# Changing a minibinder against a thioredoxin domain-containing protein

The target was a thioredoxin domain-containing protein from Flavobacteriales: MKFKFNLIVFQTFLLLLIGCNSNLTQKKSIYDKEIQIPDSLKGKDLEGNEILLGEINIDQLKEYTKNWSNTYNPKTDILKKIKPLIKKRDMVLIMGTWCEDSEREIPGLIKILESINYDTAKMRIIAVDENKITPNFIEKDYDLINIPTIIFYDNKNEINRIVEFPIKSIEEDILDILSGKAYKHAYYK

The starting design was a 64-residue minibinder: KVTEEDEQHERRIYEHLKAKYEREKKKYKKSPKLAVYKKHYEDAKENYEYIKKEYGRVLAEYNQ

The two are predicted to dock like this:
């Protein structure tokens, strides 16, 4: 009678340990992979601090910039006008994770794109070093002046771009560009 | 003719580039960026002062 009780407790304990460990290990492994930034996208600035270099996706941008201050409140009436105009437009963002101007503008841009449910599969994101280059020179064909640079395309044709800072606001400048106004960025000549 | 929007456009560029130059100057006495930022600020200053003067002339003609 006592031996049978000990055997039942031992079997029950063993089954619980196996089941719990298996589920916990699988859950942790999946979660950790979703938040990592690959070493192939990591570089160093001139002071040896880590920066991003190369082509990144929106989730990697959001992860790296998650602690950047974002108190920006985009004008909702302007966002409603942008949404139908931007739907079929491709976009390129060229930025630097070391760059104060990128730190200023990018959180607001992300908020705008999320608010209008922009398809970020249509967006190319390039992180450059302090010389505004990448190891593979993928930035070279964009005629880069200063960063951040936000370029809007109709198919493969550039419509216009925001260079370093918006003249009015991010969303007002985007609306001017996409509505076909004669937009002049901060360094237009 | 120069418009109020043209004047505000150049004013916003000037004010931004001035602030950028002043921040760099305060942060670093000998930044390699400082000469470039000063040039951008001074060019924007010239553009703004020109447009401001032209807009003032347009307003003066209108009020006659």
């Amino acid at each position: 009678m006592k031996f049978k009780f000990n055997l039942i407790v031992f079997q029950t304990f063993l089954l619980l340990l196996i089941g719990c460990n298996s589920n916990l290990t699988q859950k942790k492994s999946i979660y950790d992979k979703e938040i990592q930034i690959p070493d192939s996208l990591k570089g160093k600035d001139l002071e040896g601090n880590e920066i991003l270099l190369g082509e990144i996706n929106i989730d990697q941008l959001k992860e790296y910039t998650k602690n950047w201050s974002n108190t920006y409140n985009p004008k909702t009436d302007i966002l409603k006008k942008i949404k139908p105009l931007i739907k079929k437009r491709d976009m390129v963002l060229i930025m630097g994770t070391w760059c104060e101007d990128s730190e200023r503008e990018i959180p607001g841009l992300i908020k705008i794109l999320e608010s209008i449910n922009y398809d970020t599969a249509k967006m190319r994101i390039i992180a450059v070093d302090e010389n505004k280059i990448t190891p593979n020179f993928i930035e070279k064909d964009y005629d880069l002046i200063n960063i951040p640079t936000i370029i809007f395309y109709d198919n493969k044709n550039e419509i216009n771009r925001i260079v370093e800072f918006p003249i009015k606001s991010i969303e007002e400048d985007i609306l001017d560009i996409l509505s076909g106004k004669a937009y002049k960025h901060a360094y237009y000549k | 003719k120069v418009t109020e929007e043209d004047e505000q456009h150049e004013r916003r560029i000037y004010e931004h580039l001035k602030a950028k130059y002043e921040r760099e100057k305060k942060k670093y006495k000998k930044s390699p960026k400082l000469a470039v930022y000063k040039k951008h600020y001074e060019d924007a200053k010239e553009n703004y002062e020109y447009i401001k003067k032209e807009y003032g002339r347009v307003l003066a003609e209108y009020n006659q």

The target site combined an acidic patch at Asp101 and Glu164 with a largely hydrophobic loop surface formed by Phe165, Ile167, Ala186 and Tyr187. The binder's first helix laid His9, Arg12, Ile13, His16 and Leu17 against the loops, while Lys20 formed salt bridges to the acidic patch. His40, on the second helix, touched Tyr187. Throughout, residues numbered 100 or higher belong to the target, and the rest to the binder.

All structures and shifts in binding were computed, not measured. Each mutant was built from, and compared with, the working design, the best one up to that point.

## Arginine 12 to leucine, histidine 16 to phenylalanine

The predicted verdict on this pair was greatly reduced binding. Arg12 had rested on the target's Ile167 and His16 on Phe165, but the mutant could not be placed reliably. Greasier side chains might seem suited to those partners, and which change caused the trouble was unclear.

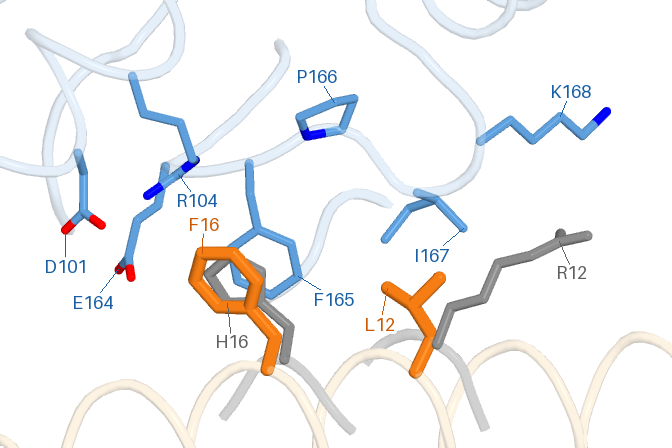
Arginine 12 to leucine and histidine 16 to phenylalanine near Phe165 and Ile167, with old side chains gray, new ones orange and target residues blue. Only one of the repeated predictions is pictured each time, with dashes for its possible hydrogen bonds; the text counts only contacts that most of the models share.

## Histidine 9 to asparagine, leucine 17 to isoleucine

The computed binding outlook for these changes was about neutral. Asn9 kept the target's Ile167 but lost Lys184, and Arg12 slipped off Ile167. Ile17 held Phe165 and also reached Tyr187, so gains and losses may have cancelled.

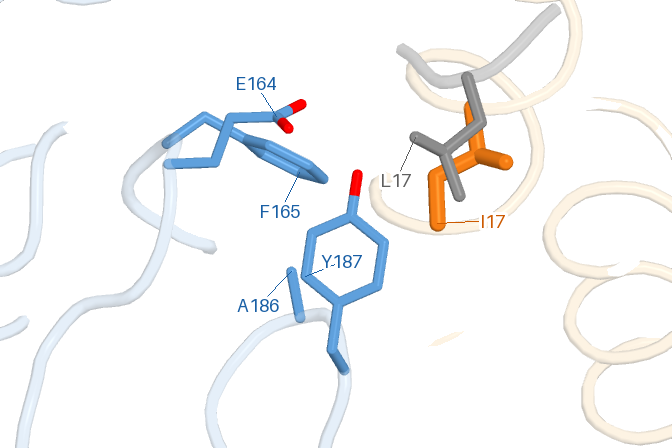
Leucine 17 to isoleucine beside the target's Phe165 and Tyr187.

## Leucine 17 to tryptophan, lysine 33 to tyrosine

Together these probably impaired binding severely, as modelled. No trustworthy docked arrangement emerged. Leu17 had lain against the target's Phe165, whereas Lys33 had no stable partner, making tryptophan's bulk the likelier, though unproven, cause.

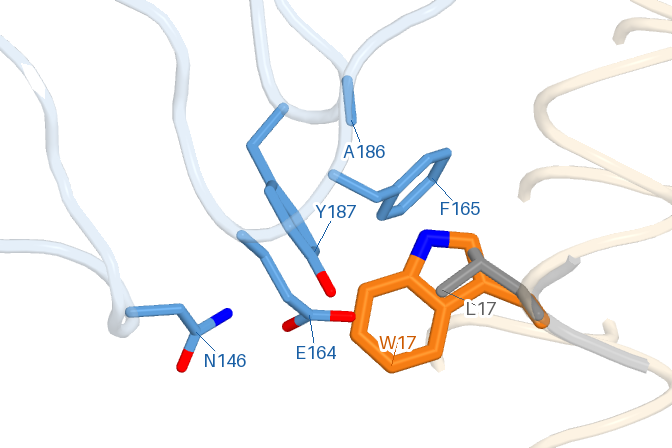
Leucine 17 to tryptophan near the target's Phe165 and Tyr187, with the mutant laid onto the earlier design's pose.

## Isoleucine 13 to tryptophan

The verdict on this change was a steep drop in predicted binding. Ile13 had nestled against the target's Ile167 and Ala186, and with tryptophan the binder found no convincing position. The space was presumably too tight for an indole ring.

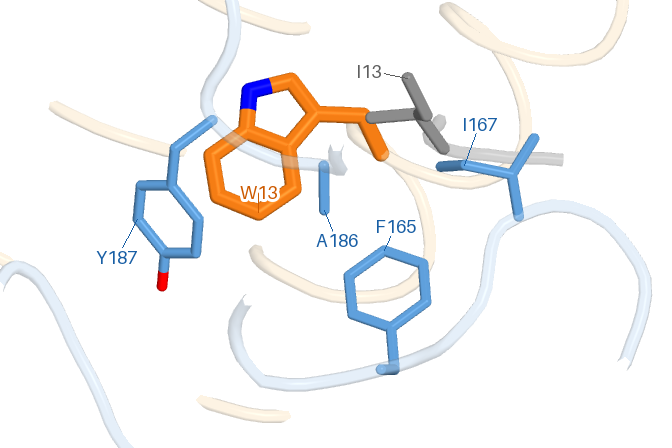
Isoleucine 13 to tryptophan among the target's Phe165, Ile167 and Ala186.

## Glutamate 5 to leucine, histidine 9 to alanine

Here the predicted outlook for binding was negative. Leu5 gave up a glancing contact with the target's Lys168, and Ala9 kept Ile167 but not Lys184. Lys20 also lost its salt bridge to Asp101. New hydrogen bonds, from His16 to Glu164 and Lys20 to Tyr187, apparently did not compensate.

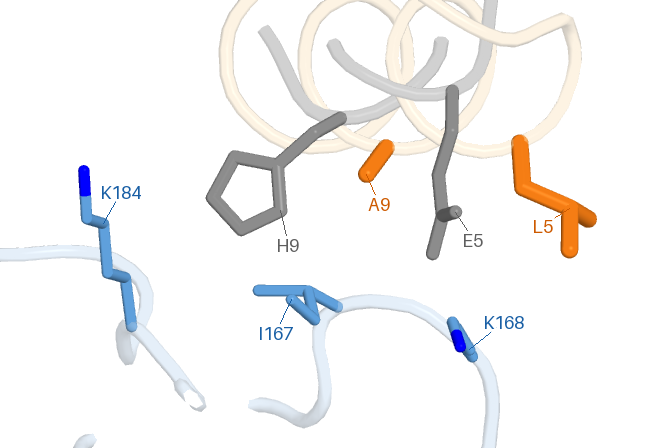
Glutamate 5 to leucine and histidine 9 to alanine near the target's Ile167, Lys168 and Lys184.

## Isoleucine 13 to alanine

Alanine here was predicted to weaken binding sharply. It left the target's Ile167 and only grazed Phe165 and Ala186. The binder shifted, gaining contacts with Lys184, His185 and Ala186 but pulling Leu17 off Phe165 and His40 off Tyr187. A methyl group seemed too small to seat the helix.

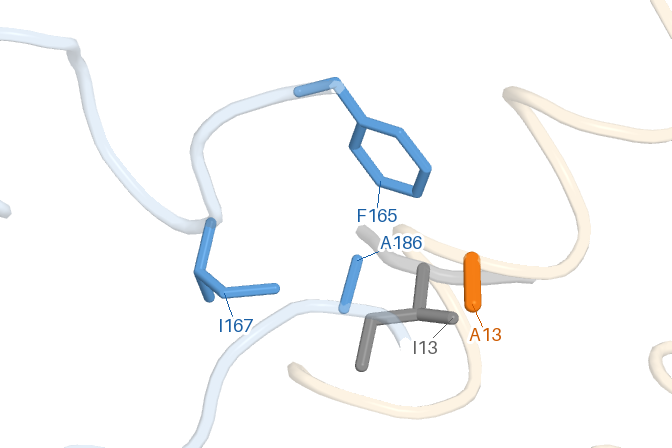
Isoleucine 13 to alanine facing the target's Phe165, Ile167 and Ala186.

## Histidine 9 to glutamate

The computed verdict on glutamate was much weaker binding. It stayed against the target's Ile167 but traded Lys184 for Lys168, without forming a salt bridge. Arg12 swapped its packing against Ile167 for a backbone hydrogen bond, and Leu17 left Phe165. A carboxylate may sit poorly beside Ile167, though the contacts did not fully explain so large a loss.

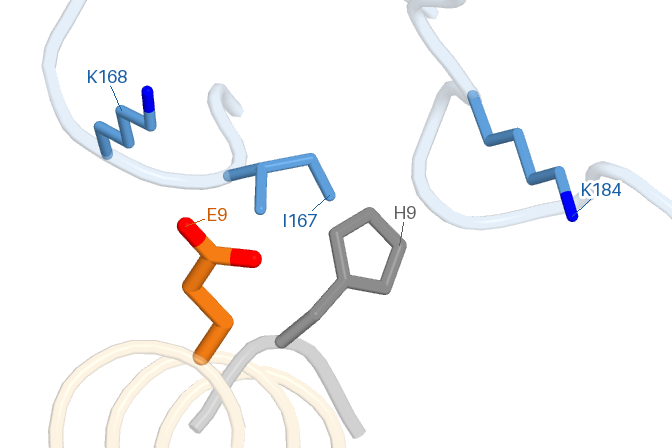
Histidine 9 to glutamate near the target's Ile167, Lys168 and Lys184.

## Lysine 20 to arginine

The modelled outlook for this change was strongly negative. Lysine had bridged the target's Asp101 and Glu164, but arginine held only Glu164, while Leu17 lost Phe165 and His40 lost Tyr187. The charge was the same, so the broad guanidinium group probably fitted less well than lysine's compact tip.

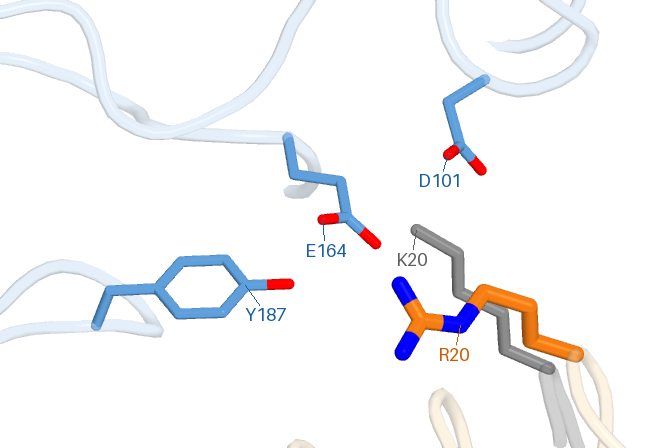
Lysine 20 to arginine beside the target's Asp101 and Glu164.

## Leucine 17 to phenylalanine

This change probably improved binding, by the prediction. Leucine had touched only the target's Phe165, whereas the ring met Tyr187 too, plausibly making a small aromatic cluster. Ile13 gained Phe165 and His16 hydrogen-bonded to Glu164, although His40 left Tyr187. The mutant became the working design.

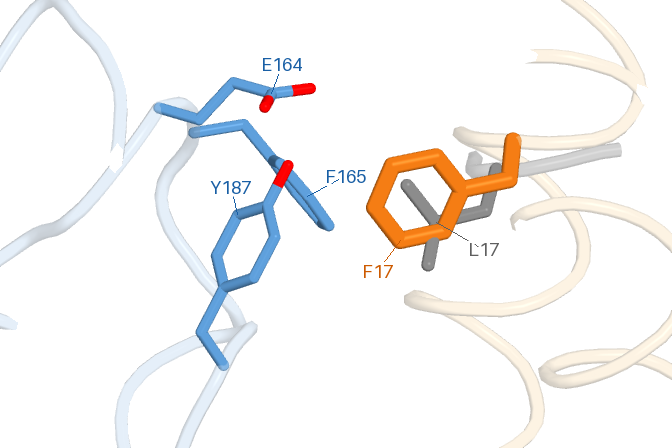
Leucine 17 to phenylalanine beside the target's Phe165 and Tyr187.

## Phenylalanine 17 to arginine, lysine 27 to glycine

The verdict on the pair was a large predicted loss of binding. Arg17 looked well connected, touching the target's Phe165, hydrogen-bonding to Tyr187 and forming a salt bridge with Glu164, but the aromatic ring was gone. Gly27 removed a salt bridge that the working design made to Glu100, and glycine tends to loosen helices. Either change could have been responsible.

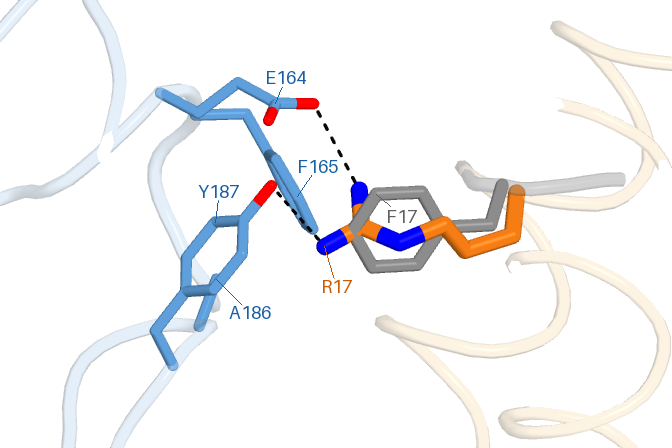
Phenylalanine 17 to arginine among the target's Glu164, Phe165 and Tyr187.

## Lysine 20 to glutamate

The predicted outlook for this charge reversal was very poor. The salt bridges to the target's Asp101 and Glu164 gave way to acid facing acid, the likely cause. His16 lost its hydrogen bond to Glu164 and Phe17 left Tyr187. Fresh salt bridges, Asp6 to Lys184 and Lys33 to Glu100, brought no rescue.

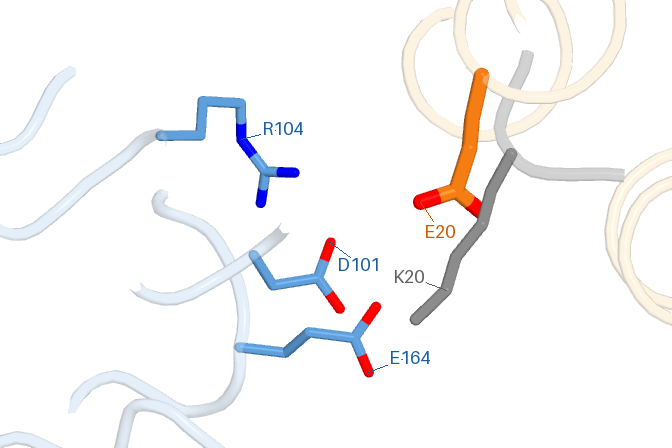
Lysine 20 to glutamate near the target's Asp101 and Glu164.

## Arginine 12 to histidine, phenylalanine 17 to tryptophan

These changes were expected to impair binding heavily. His12 kept the target's Ile167 and added Phe165 and the Pro166 backbone, but Trp17 merely brushed Phe165 and Tyr187. The binder moved, breaking the His16 bond to Glu164 and the Lys27 bridge to Glu100, and bringing Lys20 near the like-charged Arg104. Tryptophan again looked oversized, though it was not tested alone.

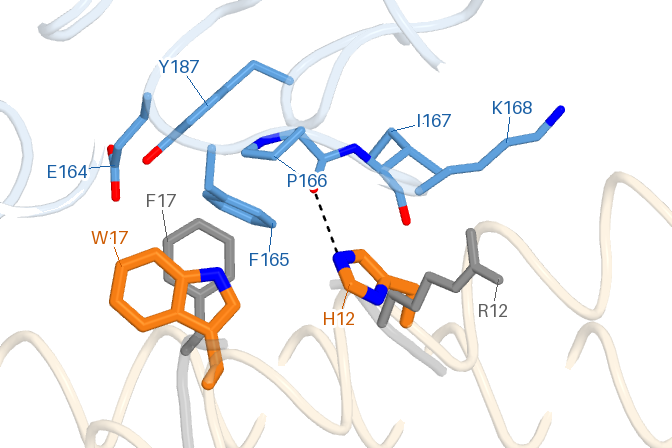
Arginine 12 to histidine and phenylalanine 17 to tryptophan near the target's Phe165, Ile167 and Tyr187.

## Glutamate 5 to glutamine, phenylalanine 17 to isoleucine

The modelled verdict on this mutant was greatly reduced binding. Gln5 lost only a faint touch with the target's Lys168, but Ile17 held neither Phe165 nor Tyr187, suggesting the missing ring mattered more. Isoleucine had reached both in an earlier mutant, so its fit seemed to depend on context.

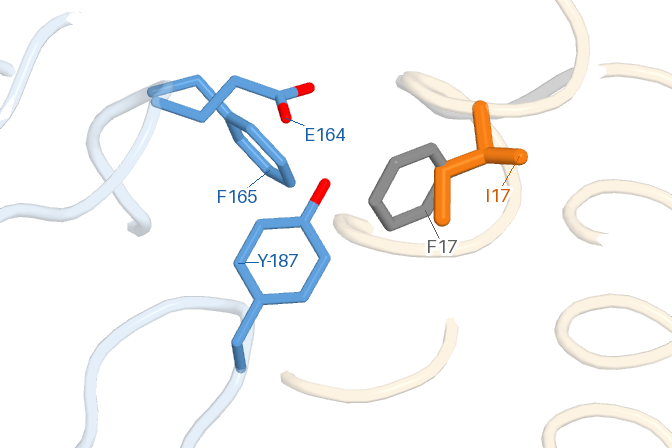
Phenylalanine 17 to isoleucine near the target's Phe165 and Tyr187.

## Isoleucine 13 to valine

The computed binding outlook for valine was essentially neutral. It kept the target's Phe165 but let go of Ile167 and Ala186, while His9 gained a hydrogen bond to the His185 backbone. Unlike alanine, a branched side chain apparently still filled enough space. The working design kept isoleucine.

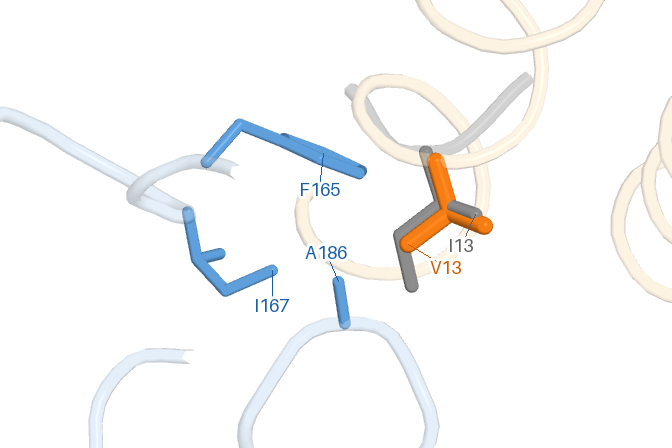
Isoleucine 13 to valine facing the target's Phe165, Ile167 and Ala186.

## Histidine 9 to tyrosine, lysine 29 to proline

This pair was predicted to improve binding. Tyr9 preserved histidine's contacts with the target's Ile167 and Lys184, while its backbone hydrogen bond moved from Lys184 to His185. Position 29, in a binder loop, had no lasting target contact before or after. Arg23 moved away from the like-charged Arg104, though Glu24 approached Glu100. The larger ring may have covered more surface, or proline may have stiffened the loop, and both were carried into the working design.

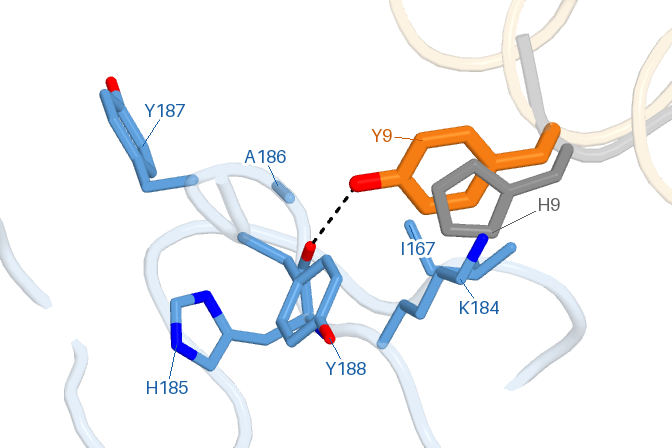
Histidine 9 to tyrosine beside the target's Ile167, Lys184 and His185.

## Lysine 20 to tyrosine

The predicted verdict on tyrosine was far weaker binding. Hydrogen bonds to the target's Asp101 and Arg104 replaced the salt bridges to Asp101 and Glu164. The binder shifted, and Lys27 lost Glu100. A neutral ring appeared a poor substitute for a positive charge here.

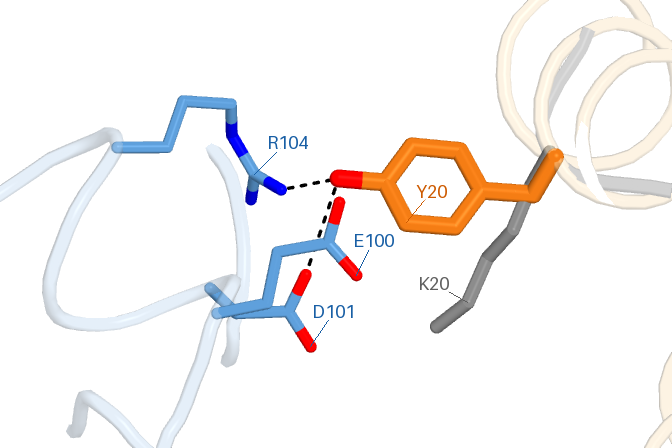
Lysine 20 to tyrosine near the target's Asp101 and Arg104, with the old binder laid onto the new pose.

## Tyrosine 9 to glutamate, histidine 16 to arginine

The modelled outlook for these changes was strongly negative, and the binder's placement became uncertain. Tyr9 had engaged the target's Ile167, Lys184 and His185, while His16 had touched Phe165 and hydrogen-bonded to Glu164. Glutamate at position 9 had already fared badly alone, so arginine's share could not be judged.

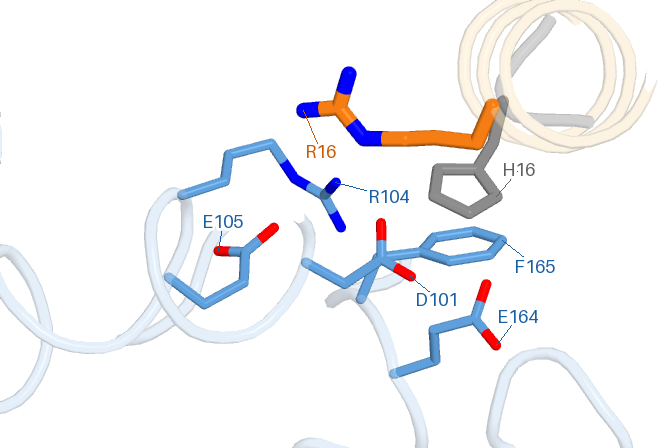
Histidine 16 to arginine near the target's Glu164 and Phe165.

## Arginine 12 to lysine, isoleucine 13 to valine

These changes probably made little difference to binding, as computed. Lys12 still lay across the target's Phe165 and Ile167, though without arginine's hydrogen bond to the Pro166 backbone. Val13 kept Phe165 but lost Ala186, and Tyr9 settled against His185. Similar side chains seemed to preserve the essential packing, and the working design stood.

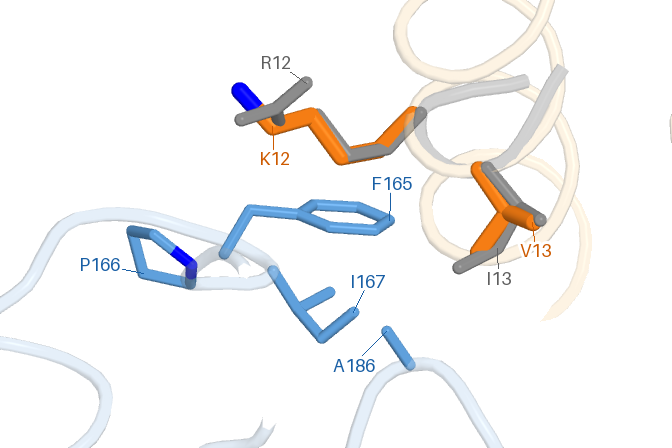
Arginine 12 to lysine and isoleucine 13 to valine near the target's Phe165, Pro166, Ile167 and Ala186.

## The final design

The best design overall carried histidine 9 to tyrosine, leucine 17 to phenylalanine and lysine 29 to proline. Its interface was modelled with confidence, and it was predicted to bind better than the starting design.

Its sequence was: KVTEEDEQYERRIYEHFKAKYEREKKKYPKSPKLAVYKKHYEDAKENYEYIKKEYGRVLAEYNQ

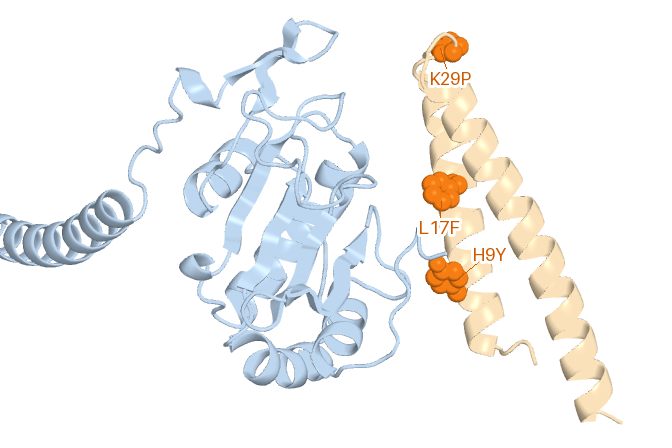
The whole final complex, with the target pale blue, the binder pale orange and side chains that differ from the start as orange spheres.

## What this target wants from a binder

The predictions favored a helix that covered the target's hydrophobic loops and presented a lysine to its acidic patch. At binder position 20, lysine bridged Asp101 and Glu164, and arginine, glutamate and tyrosine were each far inferior. Position 17 did best with phenylalanine against Phe165 and Tyr187. Position 13 needed a medium, branched hydrophobic side chain, isoleucine or valine.

With less certainty, because the evidence came from paired changes, the predictions favored tyrosine at position 9 against Ile167 and Lys184, arginine or lysine at 12 across Phe165 and Ile167, histidine at 16 beside Glu164, and lysine at 27 facing Glu100. Proline at 29 came along with Tyr9, and its own contribution was unknown.

They argued against glutamate at 9 or 20, alanine or tryptophan at 13, and probably tryptophan or arginine at 17. Extra polar contacts at the edges did not make up for disturbing the central packing or the salt bridges of Lys20.